# Designing a minibinder against a Blastococcus oxidase-family protein

A glycine marked the binding site on the target, a pyridoxamine 5'-phosphate oxidase family protein from an unclassified Blastococcus. Having no side chain, it left its strand open to close approach, with small nonpolar residues beside it and arginines around the rim. All structures and outcomes described here were predictions, with no affinity measurements behind them.

The target sequence: MGELSLPPGVLPVGARVLDEDECRSLLRTAEVGRLAVTTGALPAIVPVPFAVHDGAVVIPTCTGSALVPAVRGAVVAFAVDSYRPRDLGGWGVNVVGPARVVADPAEAEGLAALRLFPDALTAGRCFVSVRIGLLRGWRVEDDRLG

The starting 90-residue minibinder: SNNMSEIFSPEEQQRFYQLFDKYFDLIFDEALEKGWALRLDDSFDPETKILSATLRLVDEKGKVIEATVEVTPENMEEAFEALLEVAKEN

Modelled complex:
Amino acid sequence: MGELSLPPGVLPVGARVLDEDECRSLLRTAEVGRLAVTTGALPAIVPVPFAVHDGAVVIPTCTGSALVPAVRGAVVAFAVDSYRPRDLGGWGVNVVGPARVVADPAEAEGLAALRLFPDALTAGRCFVSVRIGLLRGWRVEDDRLG
Amino acid sequence: SNNMSEIFSPEEQQRFYQLFDKYFDLIFDEALEKGWALRLDDSFDPETKILSATLRLVDEKGKVIEATVEVTPENMEEAFEALLEVAKEN
Repeated sequence: MGELSLPPGVLPVGARVLDEDECRSLLRTAEVGRLAVTTGALPAIVPVPFAVHDGAVVIPTCTGSALVPAVRGAVVAFAVDSYRPRDLGGWGVNVVGPARVVADPAEAEGLAALRLFPDALTAGRCFVSVRIGLLRGWRVEDDRLG
Repeated sequence: SNNMSEIFSPEEQQRFYQLFDKYFDLIFDEALEKGWALRLDDSFDPETKILSATLRLVDEKGKVIEATVEVTPENMEEAFEALLEVAKEN
């Protein structure tokens, strides 16, 4: 077996698997997600604003952030969800892909159009880009009684 | 360490990261097809002034394949191509 072999998905109880088109659609409806990285050999989950651009999740950060060295040359996970317990269902989307720090000034200038930084943050802006390599999603509907 | 600037001009540093990112993407596609874990690191040794890139792959059974290349302004693309070949041939 030479292909990527994931274990049977760890999904919320009652979840069904979404196809890639629905995953991409849902990902575009969200503005904040969770980035999973390793920092100093320990896992971390960081809430981040983001936009989907040109097949990647684009995340604002600053040049001094510990996130910068953590993502360079790493495969990372990124997730969004809209799920409320007892609110009759929800969904989640997971991205796994190669992360990079955007170093090209022309690329960074183009990404400024995404307006990911608050106007008050004026120094040290930079972007992390996570290419969407694997895209997995789930949806939980209301229980069968309702 | 961030001391690549001791041996690389700003333009050479930008080219290094452009190639690093390009080849990381290509190697990721190889690793994804095989179901393998992947890490690419750069390392600068301040005593020897040698910049290195190290590829680490882990297959589905936990076997580690690790390769390191020295990177200079003159050999950057060839160095990263050698790492890609490691991913393709394993």

The binder's first helix lay across the site. Its F20, F24 and F28 covered a patch that included the glycine, G73, along with target A74, V75 and P98. Binder D25 and D29 paired with target R131, and the first binder strand met G73 through the backbone of L40. Each mutant was made from the incumbent, the best design up to that point, and compared with it.

## The first helix and the neighboring strand

The swap Q18I improved the modelled interface. The binder's glutamine had made no lasting contact, whereas isoleucine rested against target D104, and binder Q14, a helical turn away, now reached target P105. A compact nonpolar side chain probably helped this end of the helix settle against the target. The mutant became the incumbent.

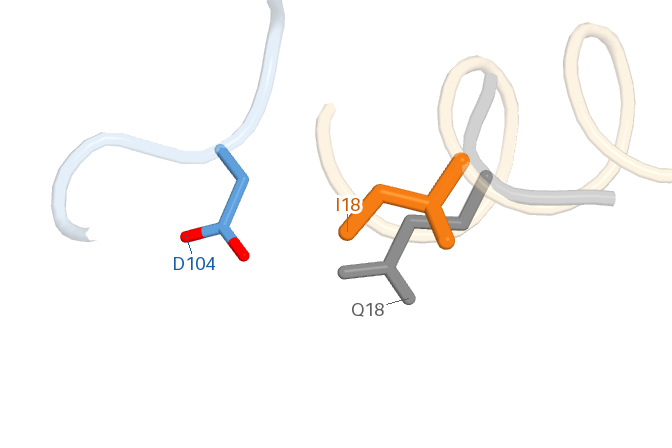
Q18I beside target D104, with the old side chain in gray, the new one in orange and target residues in blue. Only one of the repeated predictions is pictured each time, with dashes for its possible hydrogen bonds; the text follows the consensus of the predictions, so the two can differ.

F20T+R39P+L40Q ranked far worse, and no reliable binding arrangement emerged. All these binder positions had converged on target G73: F20 lay over it and R72, R39 touched it and A74 while hydrogen-bonding to the R72 backbone, and L40 bonded to it backbone to backbone. Losing both the ring and the arginine could have undone this region, though the swaps could not be judged separately.

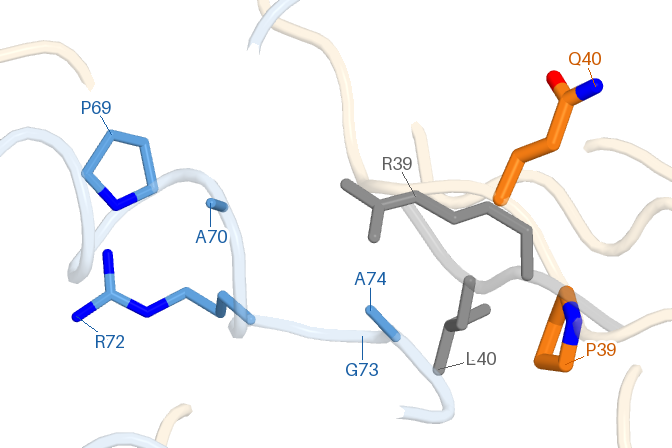
R39P+L40Q, overlaid on the earlier design's pose, near target P69, A70, R72, G73 and A74.

Predicted binding was also much weaker for F24Y+L32R+L40Y, which could not be placed on the target with confidence. Binder F24 had covered target G73, A74 and P98, and L32 had leaned on target L134. A hydroxyl and a positive charge may have suited these nonpolar contacts poorly, while tyrosine added bulk at the strand's link to G73.

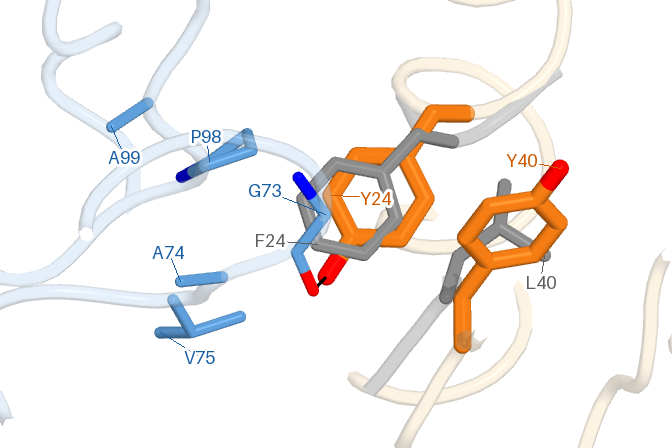
F24Y+L40Y with target G73, A74, V75, P98 and A99.

D21N left predicted binding essentially unchanged. Like the aspartate, asparagine lay against target R100, and it added a hydrogen bond to the backbone of target V101, as its amide group allows. Binder I18 also reached target A103. These additions brought no clear advantage, and the incumbent stayed.

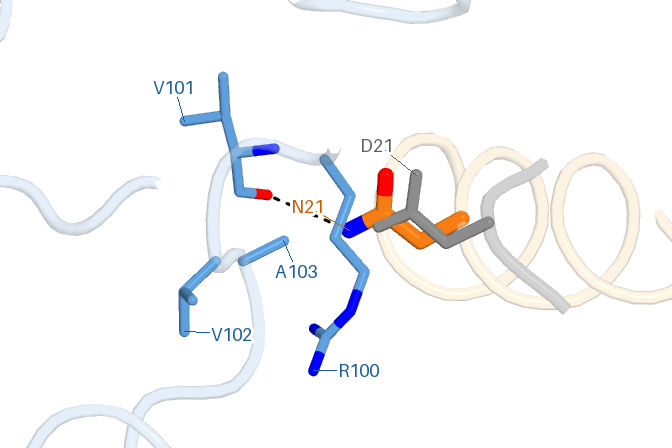
D21N among target R100, V101, V102 and A103.

With R39L, the modelled interface deteriorated sharply. The binder's arginine had hydrogen-bonded to the backbone of target R72 and lain along G73 and A74. Leucine only grazed the latter residues and had no polar group to offer. Exposed backbone at this part of the site apparently suited a side chain able to donate a hydrogen bond.

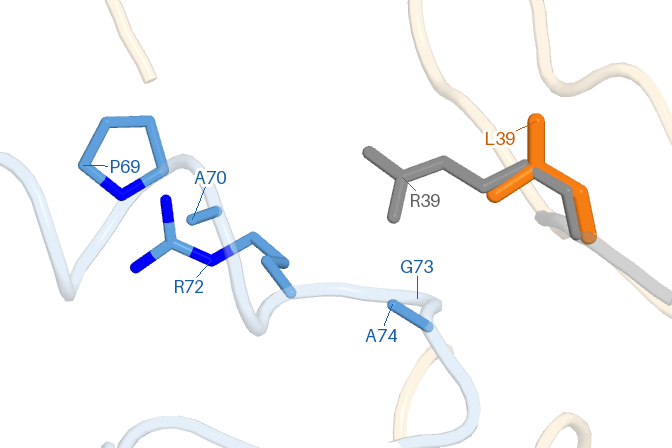
R39L near target P69, A70, R72, G73 and A74.

F24M+D29W+R39Y was predicted to destabilize the complex greatly, leaving its geometry uncertain. The mutant gave up the ring over target G73, A74 and P98, a salt bridge to target R131, and the arginine that had reached the R72 backbone. Any of these losses could have mattered.

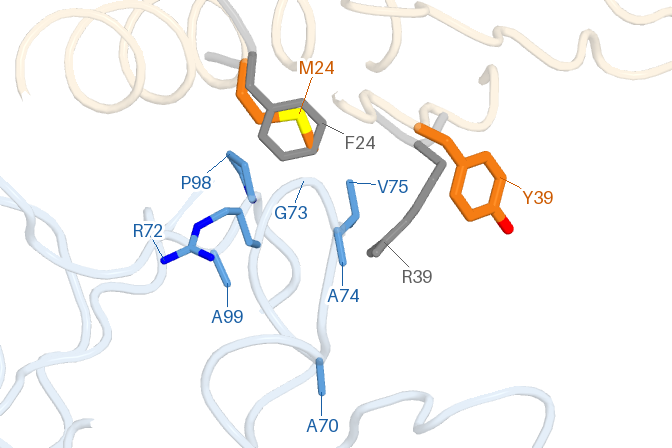
F24M+R39Y with target A70, R72, G73, A74, V75, P98 and A99.

## The margins of the nonpolar patch

Q14G+L32W+D42W ranked far below the incumbent. Glycine lost the contact that binder Q14 had made with target P105, and W42 lost the aspartate's faint contact with target R72. W32 still touched target L134. Glycine may have loosened the helix, or the tryptophans may have fitted badly, but no single cause could be identified.

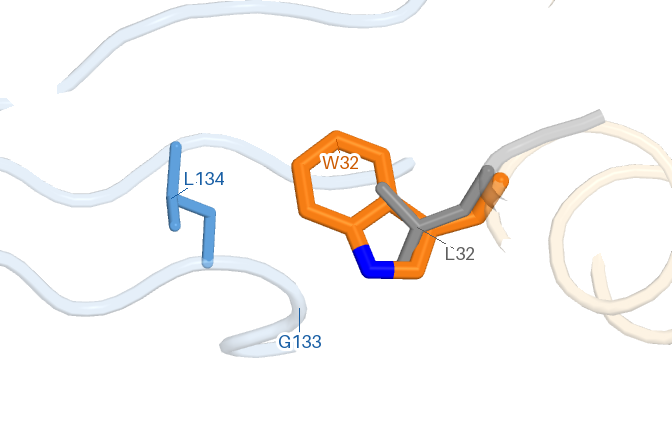
L32W beside target G133 and L134.

D29L reduced predicted binding. Binder D29 had formed a salt bridge with target R131, and leucine found no stable contact in its place. Although leucine generally favors helices, the position seemed to be more useful as a source of negative charge.

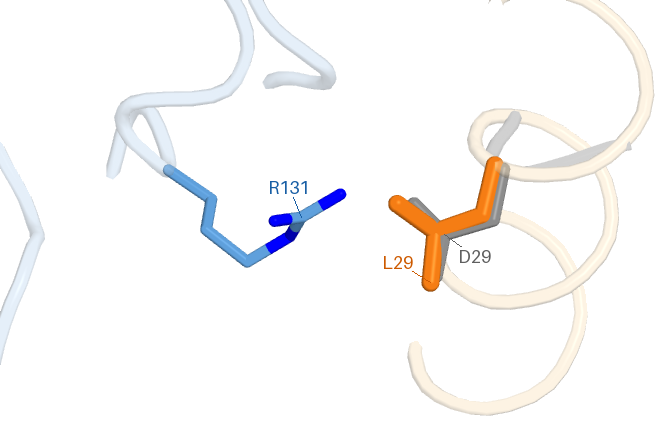
D29L and target R131.

D21E made predicted binding much weaker. Glutamate kept the contact with target R100 and even formed a salt bridge with it, so the contacts did not explain the result. Since aspartate and asparagine had performed alike, the extra methylene may have been hard to accommodate at this binder position.

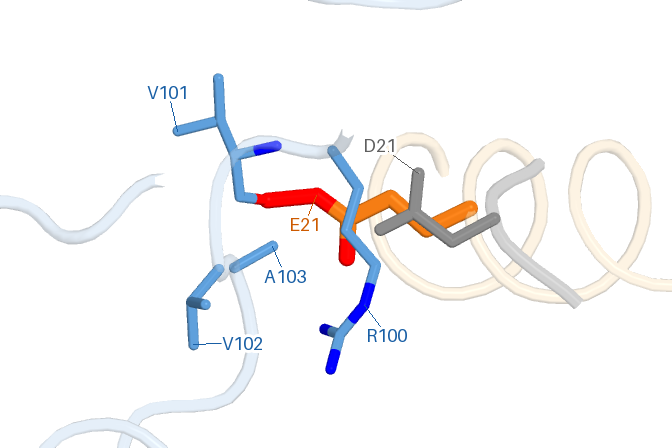
D21E among target R100, V101, V102 and A103.

## Around target G73 and the arginines

The L40F mutant ranked worse. Its backbone hydrogen bond to target G73 survived, but binder F20 lost contact with target R72, and binder R39 with G73. The larger ring probably displaced its neighbors, showing how a side chain might matter even where only the backbone touched the target.

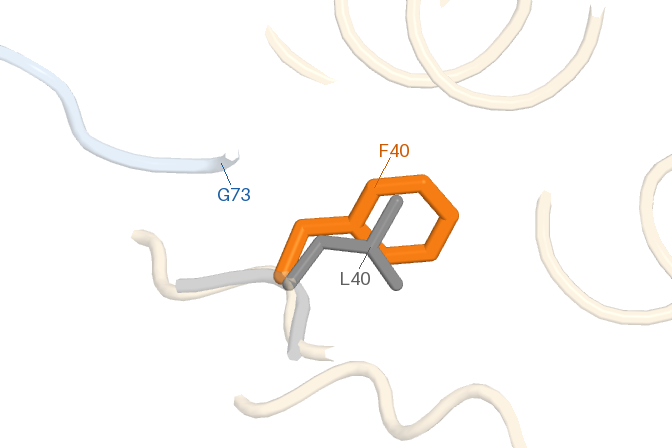
L40F next to target G73.

Y17Q was predicted to destabilize the complex. The binder's tyrosine had rested against target R72, whereas glutamine hydrogen-bonded to it. Binder D42 gained a salt bridge with R72, but binder Q14 lost target P105. An aromatic face is a good partner for arginine, and the new polar contacts apparently did not make up for its removal.

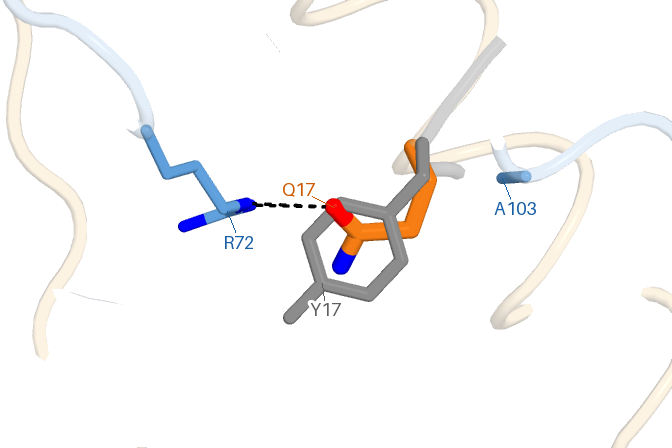
Y17Q with target R72 and A103.

For F20Y+D25K+R39E, predicted binding was greatly reduced, and no trustworthy model of the complex was obtained. Binder D25 had held target R131 through both a salt bridge and a backbone hydrogen bond, so lysine would probably have brought like charges together. Glutamate could not donate the hydrogen bond that R39 had made to the target R72 backbone, and Y20 added a hydroxyl to the ring over R72 and G73. Their individual effects remained unknown.

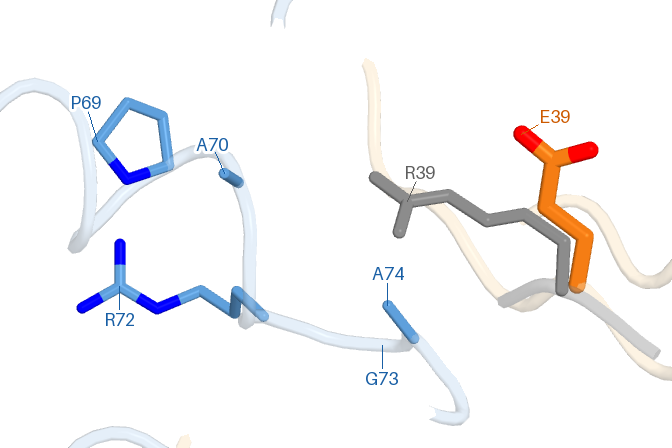
R39E, overlaid on the earlier design's pose, near target P69, A70, R72, G73 and A74.

L38P ranked better and became the incumbent. Proline touched target V75, just as leucine had, while binder R39 lost its contact with target G73. The contacts offered no clear reason for the gain. One possibility was that proline's ring held the binder strand in a suitable shape while preserving the nonpolar contact.

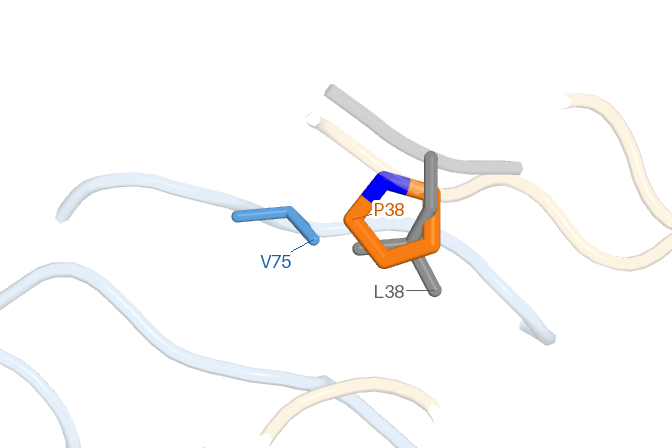
L38P beside target V75.

The modelled interface deteriorated with Y17L+F24L+D25Y. L17 touched target A103 instead of R72, and L24 retained target G73 and P98 but lost A74. Y25 lay against target P98, R100 and R131 and hydrogen-bonded to R100, but could not keep the salt bridge to R131.

Elsewhere, binder D21 paired with target R100, and binder R39 bonded to the backbone of target P69 and R72. Binder Q14 and I18, however, lost target P105 and D104. The new polar links seemed insufficient to repay the combined losses along the helix.

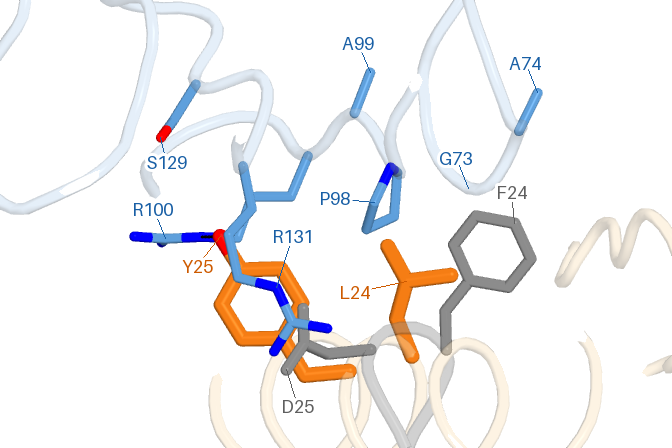
F24L+D25Y with target G73, A74, P98, A99, R100, S129 and R131.

D25E ranked about level with the incumbent and was not kept. The longer acid formed salt bridges with both target R100 and R131 and touched P98, but lacked the backbone hydrogen bond that binder D25 had made with R131. The gains and the loss may have cancelled.

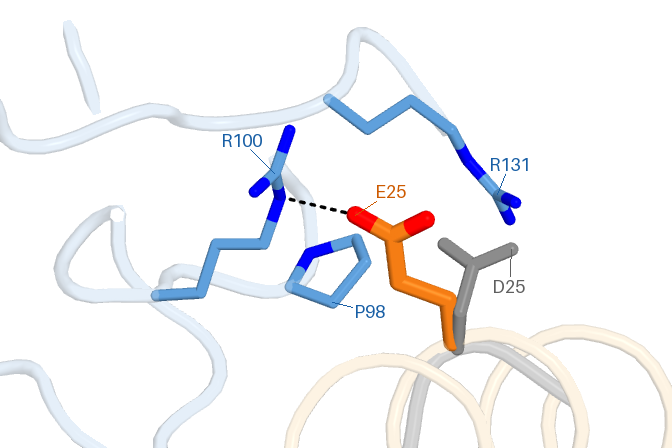
D25E among target P98, R100 and R131.

Predicted binding was similarly unaffected by R39N, so arginine remained. In this incumbent, which carried P38, binder R39 touched only target A74. Asparagine instead hydrogen-bonded to the backbone of target G73. This was consistent with a polar side chain suiting the position better than leucine, although the leucine had been tested before P38 was present.

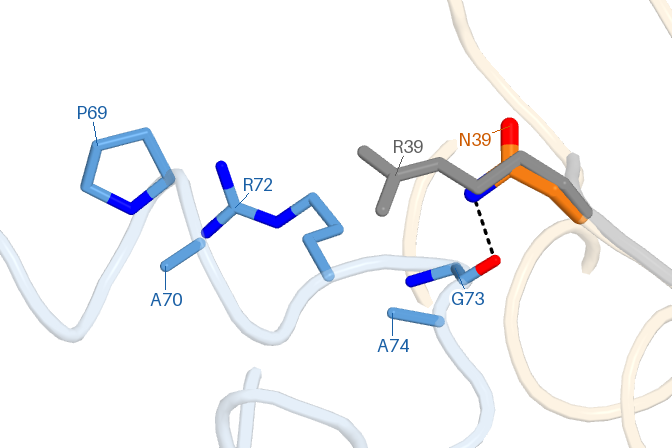
R39N near target P69, A70, R72, G73 and A74.

## Along the helix and away from the contact surface

D29M+L32F+L40R ranked much worse, with no dependable placement on the target. Methionine removed the acid that paired with target R131, phenylalanine enlarged the side chain facing target L134, and arginine put a charge at the strand's link to G73. Earlier single swaps at binder positions 29 and 40 had each been costly, so the damage may have been cumulative.

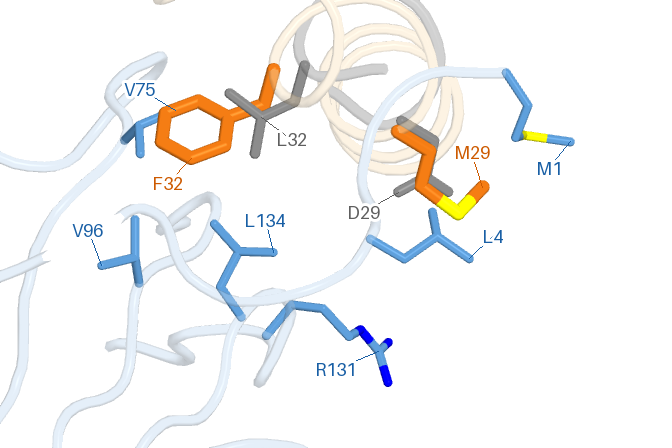
L32F+D29M with target M1, L4, V75, V96, R131 and L134.

D21N+W36K+M76I was predicted to stabilize the complex and became the incumbent. As before, N21 lay against target R100 and bonded to the V101 backbone, while binder I18 gained target A103. Neither position 36, in a binder loop, nor position 76, in its second helix, made persistent target contact before or after. Because D21N alone had been neutral in an earlier incumbent, the distant swaps may have helped through the binder's own fold, but the gain could be assigned only to the combination.

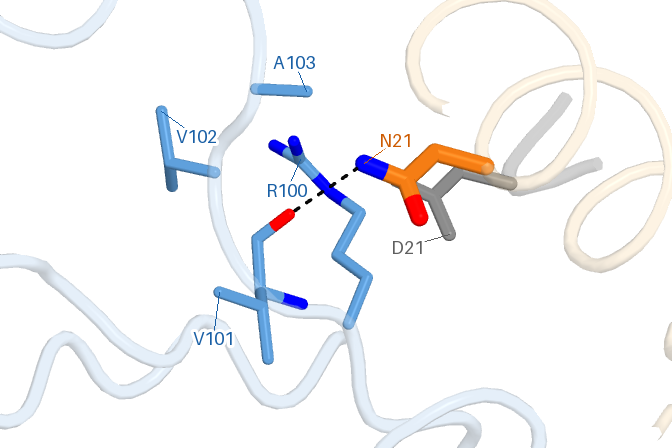
D21N among target R100, V101, V102 and A103.

Q14E made no appreciable difference to predicted binding and was not adopted. Glutamate touched target P105 as the binder's glutamine had, suggesting that this contact depended more on side-chain shape than on charge.

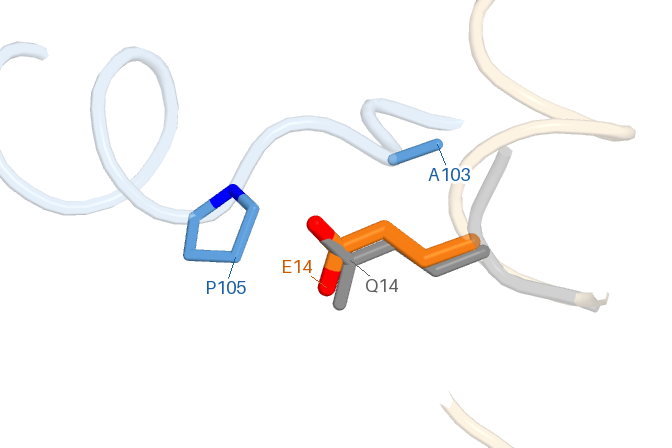
Q14E near target A103 and P105.

## What the target favored

The best design carried Q18I+D21N+W36K+L38P+M76I. It ranked far better than the starting binder, and its interface was predicted with confidence.

The final sequence: SNNMSEIFSPEEQQRFYILFNKYFDLIFDEALEKGKAPRLDDSFDPETKILSATLRLVDEKGKVIEATVEVTPENIEEAFEALLEVAKEN

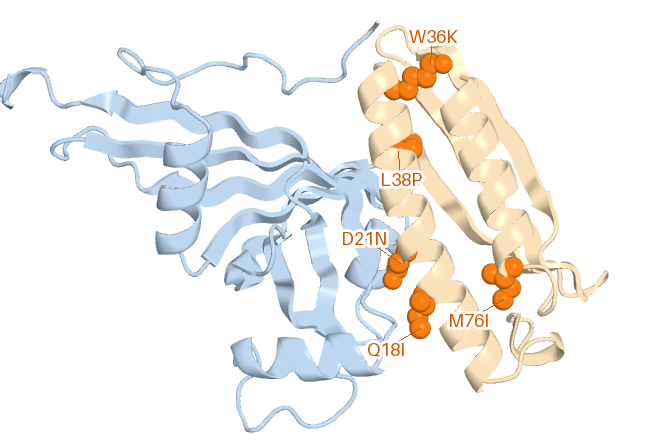
The whole final complex, with the target in pale blue, the binder in pale orange and side chains that differ from the start as orange spheres.

The predictions favored a nonpolar helix face, with binder F20, F24 and F28 covering the patch around target G73, V75 and P98, and L32 meeting target L134. Support for these residues was indirect, since F28 was never changed and the others were changed only in combinations. At the rim, the models favored aromatic Y17 against target R72 and isoleucine at position 18 against target A103 and D104.

Target R131 was best served by acids at binder positions 25 and 29, with either aspartate or glutamate tolerated at 25. Position 21 suited a short polar residue, aspartate or asparagine, beside target R100. On the binder strand, the predictions favored proline at 38 against target V75, arginine or asparagine at 39, and leucine at 40, whose backbone bonded to G73.

The single swaps to avoid were glutamine at 17, glutamate at 21, leucine at 29 or 39, and phenylalanine at 40. An added salt bridge or hydrogen bond was no assurance of stronger predicted binding. The models favored designs that preserved the close fit around G73 and the charge pairing with R131.